# Designing a minibinder against the excinuclease ATPase subunit from Caulobacteraceae

The target is the excinuclease ATPase subunit from Caulobacteraceae; the chain used may be one domain of it.

Target sequence: MAILIPRRRLGAAVLALSLAFGPGLGQAAATKPTDEVTDAPLSVLQKPENLDRIGRDITFVFADAPGPIPQEGRLRSRKQVRNSKNAQADCEAALVLSLEGFAASARKHGATRVINMRSFWGGYPTSSAQTYKCARSKKMTSISLVGTLEGVK

Starting design, a 90-residue minibinder: SEEEEIRKEFPEELRELVKEVKKKYDYISKDDVEGLMDKIDDYEKDKGDMEDLAKELIEEYEEYLPDPDDFEEVKKQIVELYEEYLRRKQ

A model of the two together, with the target as the first chain:
């Protein structure tokens, strides 16, 4: 990351830090050539222990929606967990952690639904009602999700 | 020395911030917290650039905190700690 640092240290804010991430749409999470990317089942979200952690008060909609994802109410998260011997469990753990964060944001803003949920890897969001993308390197398992708080600006 | 004490204060303040942020946002994974702590430790041990440390932590938290409002709040706290470090260093 390249961060432009103002020469004037008497400036109120360190504005260079606010500009570190360039304008426009958020960056898609990159995959390395050695990463193995798989489609993992969203059905793990039906498990009671996962619903208990995320909360049953928030609905996540992974169905394909036509058109671009609006910027208002947009959430984005990348979560990593250390690899275990069980790759499927690692993907599931990363998913639950990510959705805990989306749910917390929804509650804060008075929303009950997070819509337009998509995996955000490789420059493009991908949409599926049945699966999400899970990337696995030698050490870490990662997911990257984007979504929109319904009815929130 | 005074410079050595100032250098120690900022990393410790960041460690406390990492702990408080994890307490507030429990969905930040234990592994992510360990990575942040290791980064702070490495910069302190290697006498690295504290501005670079602050920038790296901000970058990590933007990925960890899906809500932009939450990210901006944590970013503000890191910036405030760094600005105080600069005042003490003068």

Structures and outcomes here are computed, not measured: a structure prediction model's view of the interface, with no laboratory assay behind it, decides how each design is judged.

## Helix 3 and the loop before helix 2

The first replacement is E51A, at the start of the binder's helix 3. Glu51 makes no lasting contact with the target in the starting design. The change is predicted to leave binding about where it was, so the starting design remains the best so far. Ala51 makes no lasting contact either, although the binder settles in a slightly different position. With no contact to lose, a neutral result is unsurprising.

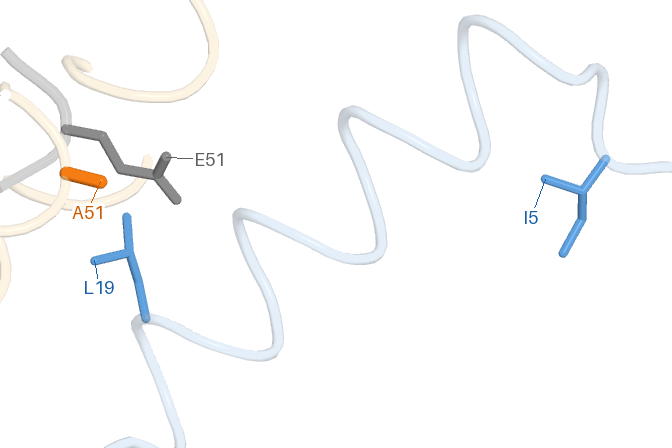
Close-up of E51A, with the old side chain in gray, the new one in orange, and target residues Ile5 and Leu19 in blue. Only one of the repeated predictions is pictured each time, with dashes for its possible hydrogen bonds; the text goes by what most predictions agree on, which may be fewer bonds.

The next design combines Y27T + I58L + D67A. Tyr27 sits in the loop before helix 2, where its backbone hydrogen-bonds to the target's Lys79 and its side chain lies against Glu100, Gly101 and Ala104. Ile58, in helix 3, has no lasting contact. Asp67, in the loop after helix 3, hydrogen-bonds to the target's Ser105 and His109. Together the three are predicted to impair binding severely, and none is kept. The model no longer places the binder dependably, so no new contacts can be read. Threonine is much smaller than tyrosine, and alanine cannot hydrogen-bond through its side chain, so either loss may contribute; this design cannot separate them.

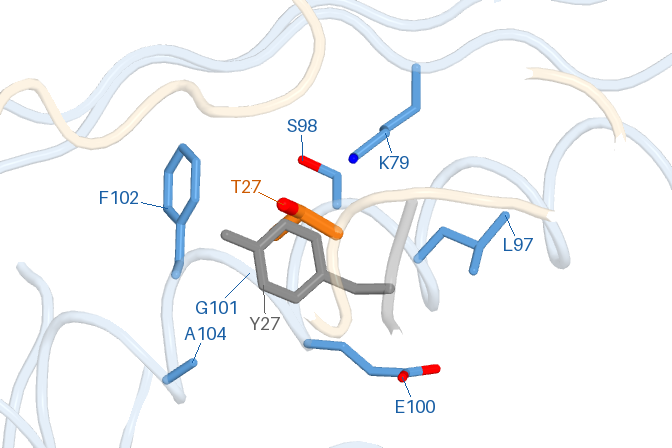
Close-up of Y27T, laid onto the earlier design's pose, with target residues Lys79, Leu97, Ser98, Glu100, Gly101, Phe102 and Ala104.

E63W is tried alone, near the end of helix 3. Glu63 forms a salt bridge with the target's Arg78, rests against it, and shares a backbone-to-backbone hydrogen bond with it. The replacement is predicted to improve binding, and Trp63 is carried forward. The backbone bond survives, while the new side chain spreads over the target's Gln27, Ala28, Ala29, Arg76 and Arg78. The binder also shifts: its Glu60 now forms a salt bridge with Arg78, and its Glu62 lies against Arg76. A likely reason is that the large aromatic ring covers more of the target than glutamate does, while Glu60 still supplies a negative charge for Arg78.

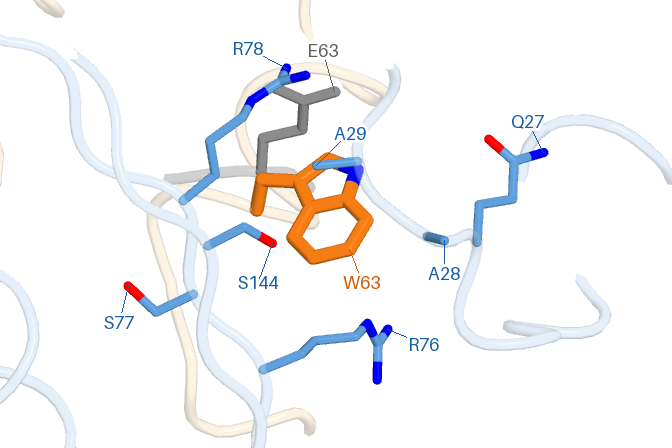
Close-up of E63W, with target residues Gln27, Ala28, Ala29, Arg76, Ser77, Arg78 and Ser144.

## Helix 2 along the target's Arg78 to Arg82 strand

Next comes D31E + D32E + F71I. Asp31, in helix 2, lies against the target's Val81, Arg82 and Met140, hydrogen-bonds through its side chain to the backbone of Arg82, and forms a salt bridge with that arginine. Its neighbor Asp32 only grazes Arg78, Lys79 and Gln80. Phe71, in helix 4, has no lasting contact. The set is predicted to improve binding, and all three replacements join the best design so far. Glu31 keeps its packing and hydrogen bond but not its salt bridge. Glu32 gains a salt bridge with Lys79 and a side-chain hydrogen bond to the backbone of Gln80. Elsewhere, the binder's Pro66 gains a backbone-to-backbone hydrogen bond with Arg76, while Lys55 and Glu62 lose some contacts. The longer acid at position 32 probably reaches its partners better, though the three changes are not tested apart.

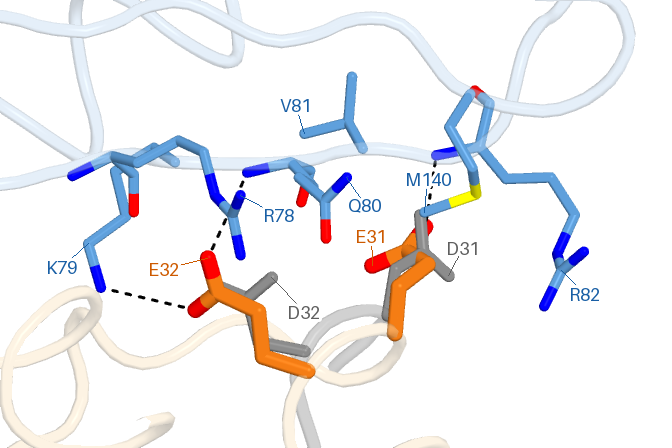
Close-up of D31E and D32E, with target residues Arg78, Lys79, Gln80, Val81, Arg82 and Met140.

E32P + R87D + Q90Y returns to the same helix. Glu32 holds the contacts with Lys79 and Gln80 just described; Arg87, in helix 4, only skims the target's Arg8, and Gln90, at the chain's end, touches nothing lastingly. This combination is predicted to impair binding by a wide margin, and the best design so far stands. No dependable arrangement emerges to show new contacts. Proline has no charge to offer Lys79 and tends to disrupt helices, which makes E32P a plausible contributor, but the other two changes cannot be excluded.

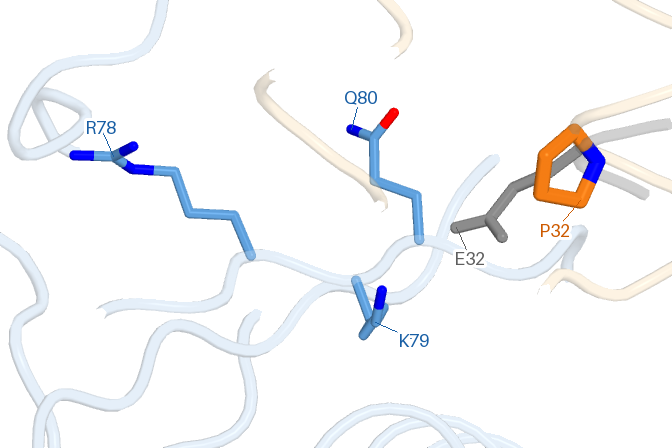
Close-up of E32P, with target residues Arg78, Lys79 and Gln80.

The following design carries E34Y + P66Y + Y82F. Glu34, in helix 2, forms a salt bridge with the target's Arg82. Pro66, in the loop after helix 3, lies against Ser77, Gly101 and Phe102 and shares its backbone bond with Arg76. Tyr82, in helix 4, has no lasting contact. Binding is predicted to be strongly impaired, and nothing is carried forward. The model gives no trustworthy position from which to read new contacts. Tyrosine cannot replace the negative charge facing Arg82, and at position 66 it is far bulkier than proline; either could matter.

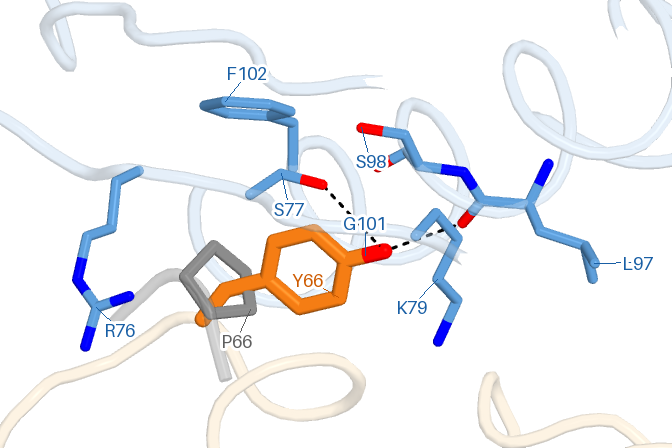
Close-up of P66Y, with target residues Arg76, Ser77, Lys79, Leu97, Ser98, Gly101 and Phe102.

## The end of helix 3 and the turn after it

D26P + D46V + Y64F + K76E spreads four replacements across the binder. Only Tyr64, at the end of helix 3, has a lasting contact, a hydrogen bond from its backbone to the target's Lys79. Asp26 is in the loop before helix 2, Asp46 in helix 2 and Lys76 in helix 4. The group is predicted to improve binding, and all four changes are kept. Phe64 retains the backbone bond, as might be expected when only the side chain changes. The other three still touch nothing lastingly, the binder shifts, and Lys55 loses its packing on the target's Leu19. These contacts do not explain the gain, and no single replacement can claim it.

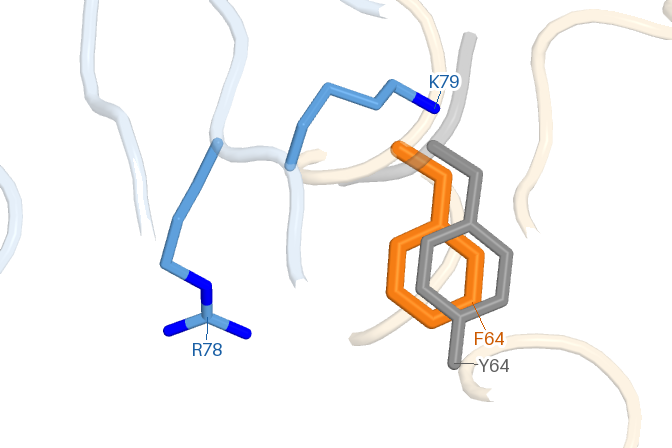
Close-up of Y64F, with target residues Arg78 and Lys79.

I58L now appears by itself, in helix 3. Ile58 has no lasting contact with the target. The replacement is predicted to make no real difference to binding, so isoleucine stays. Leu58 merely brushes the target's Leu19, and the binder moves a little. The two side chains are similar in size and equally greasy, which fits the flat result. It also suggests that I58L was not the main problem when combined with Y27T and D67A.

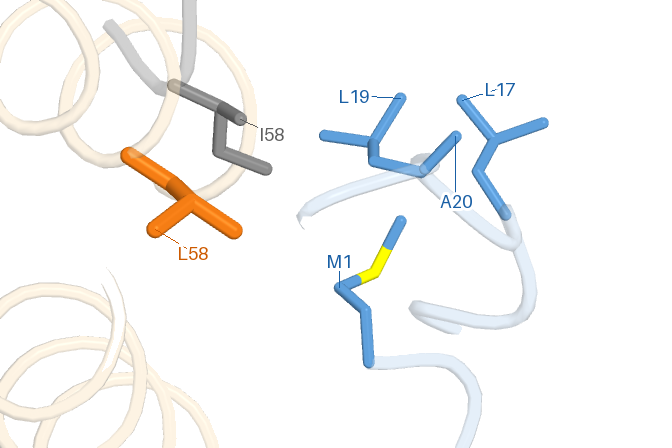
Close-up of I58L, with target residues Met1, Leu17, Leu19 and Ala20.

E62P + L81Q + E83S begins with Glu62, in helix 3, whose backbone hydrogen-bonds to the target's Arg76. Leu81 and Glu83, both in helix 4, have no lasting contacts. The trio is predicted to impair binding greatly, and the best design so far is unchanged. The new contacts cannot be judged, because the predicted placement is unreliable. Proline is a poor fit within a helix and may disturb the backbone around position 62, although the helix 4 changes could also contribute.

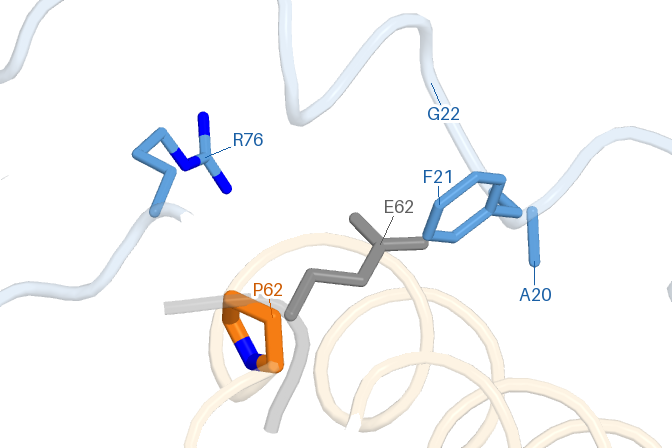
Close-up of E62P, laid onto the earlier design's pose, with target residues Ala20, Phe21, Gly22 and Arg76.

P66R tests the turn on its own. Pro66 still lies against the target's Ser77, Gly101 and Phe102, with its backbone bonded to that of Arg76. This one replacement is predicted to impair binding drastically, and proline is retained. The model offers no dependable account of where Arg66 goes. Arginine is much larger than proline and charged, so it probably does not suit the space that proline fills.

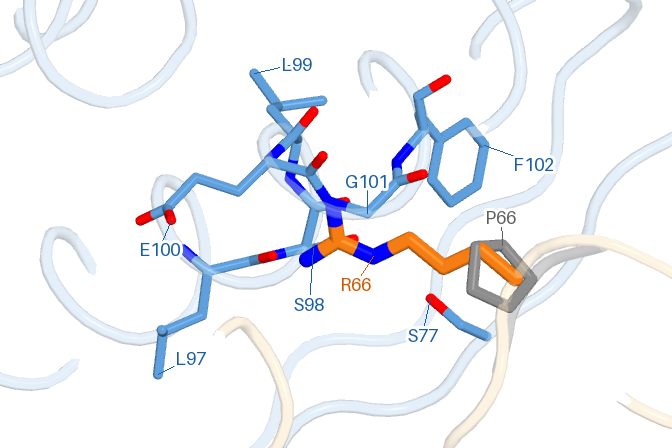
Close-up of P66R, laid onto the earlier design's pose, with target residues Ser77, Leu97, Ser98, Leu99, Glu100, Gly101 and Phe102.

## Helix 1 and the loop leading into helix 2

V21W + E32D + Q77Y touches three helices. Val21, in helix 1, and Gln77, in helix 4, have no lasting contacts; Glu32, in helix 2, packs against Lys79, forms a salt bridge with it, and hydrogen-bonds to the backbone of Gln80. The combination is predicted to impair binding heavily and is not adopted. No new contacts can be trusted. Aspartate keeps the charge but is shorter, and it made only light contact here in the starting design. That may cost something, but the two bulky aromatic additions could be equally important.

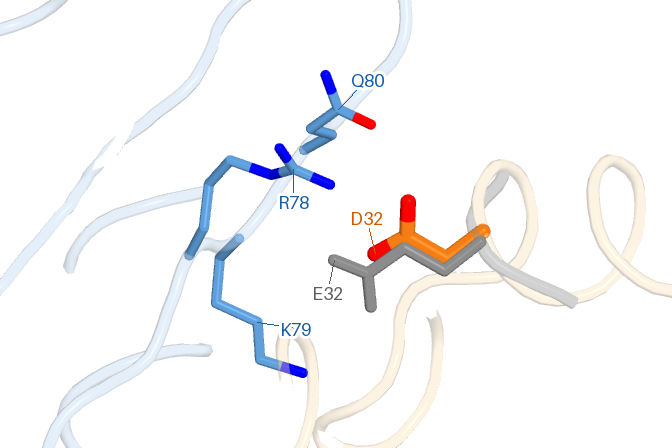
Close-up of E32D, laid onto the earlier design's pose, with target residues Arg78, Lys79 and Gln80.

K24N is a single replacement in helix 1, where Lys24 makes no lasting contact. Binding is predicted to stay essentially level, and lysine remains in the best design so far. Asn24 makes no lasting contact either, despite a small shift of the binder. The position seems to lie outside the working interface.

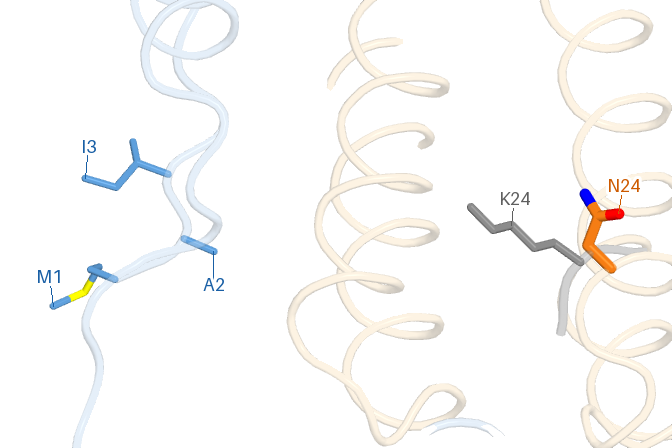
Close-up of K24N, with target residues Met1, Ala2 and Ile3.

The design with L17Y + K55I + E59P + E84D changes the binder's Leu17 in helix 1, Lys55 and Glu59 in helix 3, and Glu84 in helix 4. None has a lasting contact beforehand. Together they are predicted to impair binding severely, and all four are dropped. Ile55 now grazes the target's Leu17, and the binder's Ile58 packs against that same residue, but the salt bridge from Glu60 to Arg78 disappears. Proline at position 59 may disturb helix 3 next to Glu60, though the grouped changes leave this unproven.

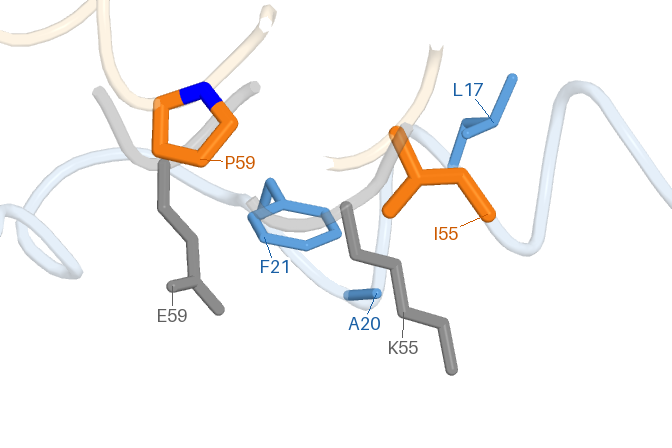
Close-up of K55I and E59P, with target residues Leu17, Ala20 and Phe21.

K24R + Y27F + E32K + E80K comes next. Lys24 and Glu80, in helices 1 and 4, have no lasting contacts. Tyr27 bonds through its backbone to Lys79 and packs on Glu100 and Gly101, while Glu32 holds Lys79 and Gln80 as before. The set is predicted to impair binding profoundly, and the earlier residues stay. The model gives no clear replacement contacts. E32K puts a positive charge where a negative one faced Lys79, so repulsion is a reasonable suspicion; the effect of Y27F remains unresolved.

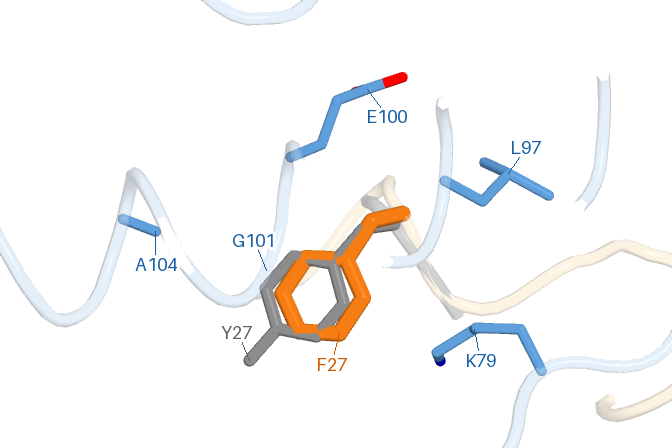
Close-up of Y27F, laid onto the earlier design's pose, with target residues Lys79, Leu97, Glu100, Gly101 and Ala104.

## From position 63 to the start of helix 4

E31G + W63E + P66E + P68N alters several contact positions at once. Glu31 packs on Val81, Arg82 and Met140 and hydrogen-bonds to the backbone of Arg82. Trp63 covers Gln27 to Ala29, Arg76 and Arg78; Pro66 sits against Ser77, Gly101 and Phe102; and Pro68, at the start of helix 4, lightly touches Arg74 and Leu75. The design is predicted to impair binding severely, and none of it is kept. No reliable new contacts can be described. Losing the side chain at 31 and the broad ring at 63 would both be expected to remove contact, but their shares cannot be separated.

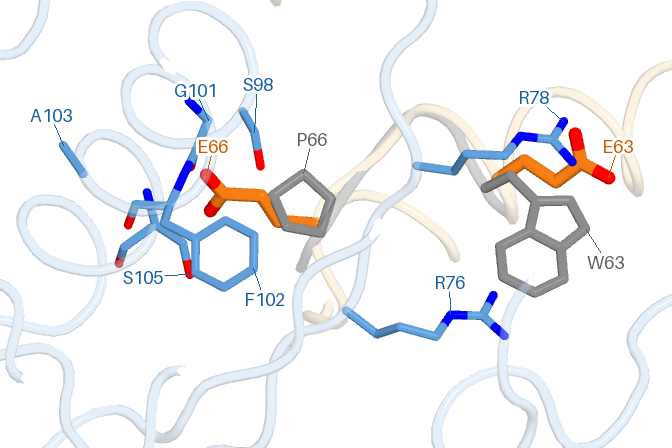
Close-up of W63E and P66E, laid onto the earlier design's pose, with target residues Arg76, Arg78, Ser98, Gly101, Phe102, Ala103 and Ser105.

D70E changes only the length of an acidic side chain. Asp70, in helix 4, forms a salt bridge with the target's Lys108. The replacement is predicted to impair binding by a large margin, so aspartate stays. Glu70 only skims Lys108, and the binder shifts. Since the charge is unchanged, the extra length is the likely culprit.

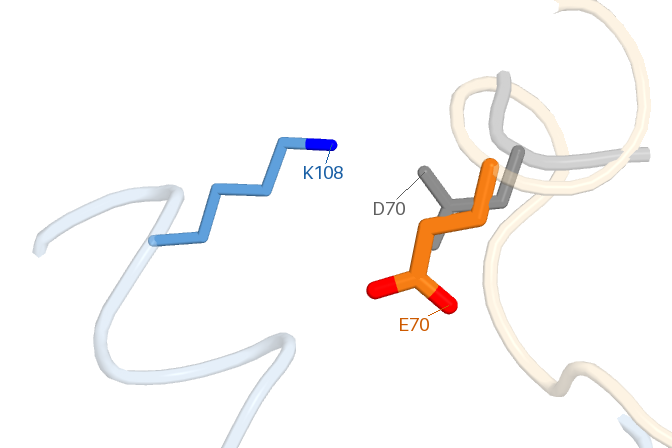
Close-up of D70E, with target residue Lys108.

D67P replaces the loop residue that hydrogen-bonds to Ser105 and His109 and packs on Ser105. Alone, it is predicted to impair binding severely, and Asp67 is kept. The model cannot place the altered interface dependably. Proline's side chain can neither hydrogen-bond nor carry a charge, which plausibly explains the loss.

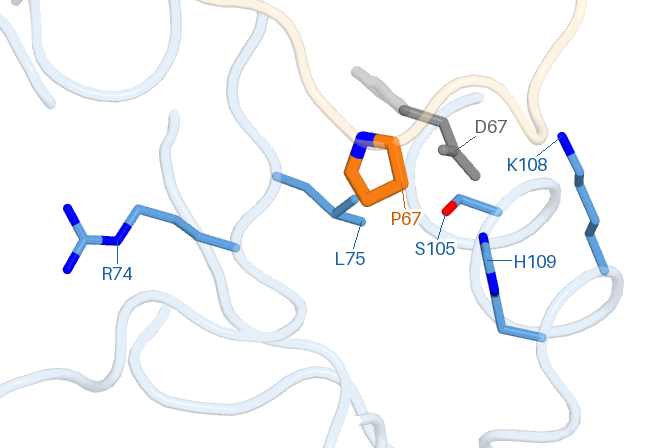
Close-up of D67P, laid onto the earlier design's pose, with target residues Arg74, Leu75, Ser105, Lys108 and His109.

## What this target wants from a binder

The best design overall combines E63W, D31E + D32E + F71I, and D26P + D46V + Y64F + K76E. It is predicted to bind far better than the starting design.

Final design: SEEEEIRKEFPEELRELVKEVKKKYPYISKEEVEGLMDKIDDYEKVKGDMEDLAKELIEEYEWFLPDPDDIEEVKEQIVELYEEYLRRKQ

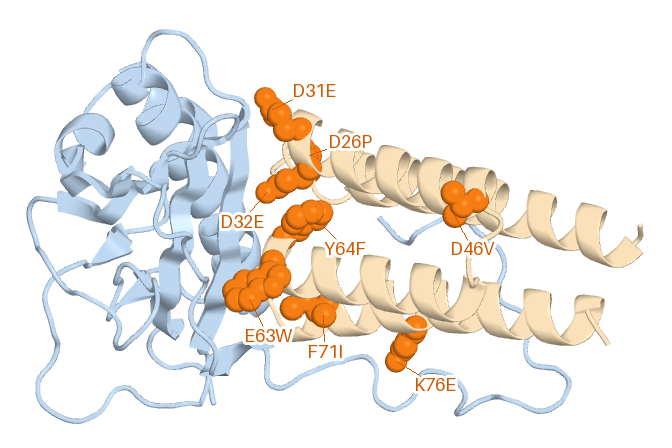
The whole final complex, with the target in pale blue, the binder in pale orange, and the side chains that differ from the starting design as orange spheres.

The predictions favor a binder that meets the target's basic strand, Arg76 to Arg82, with acids and one broad aromatic. Trp63 has the clearest support, since it improves on glutamate by itself. Glutamate suits position 32, where it engages Lys79 and Gln80; aspartate, proline and lysine all appear in failed combinations, so their individual costs remain uncertain. Glu31 and Glu34 serve Arg82, and glycine and tyrosine, respectively, are doubtful substitutes.

Against the target's helix from Leu97 to His109, the predictions favor proline at 66, aspartate at 67 and aspartate at 70. Each has a single replacement that fails badly: P66R, D67P and D70E. The last shows that the right charge is not enough if the side chain's length is wrong. Tyr27 also packs here and is best kept, although its replacements were never tested alone.

Positions 24, 51 and 58 tolerate the single changes tried, so they offer some freedom but little evident gain. The main things to avoid are bulk or charge at 66, loss of the acid at 67, and positive charge facing Lys79. Proline within helices 2 and 3 also deserves caution, although every such test included other changes.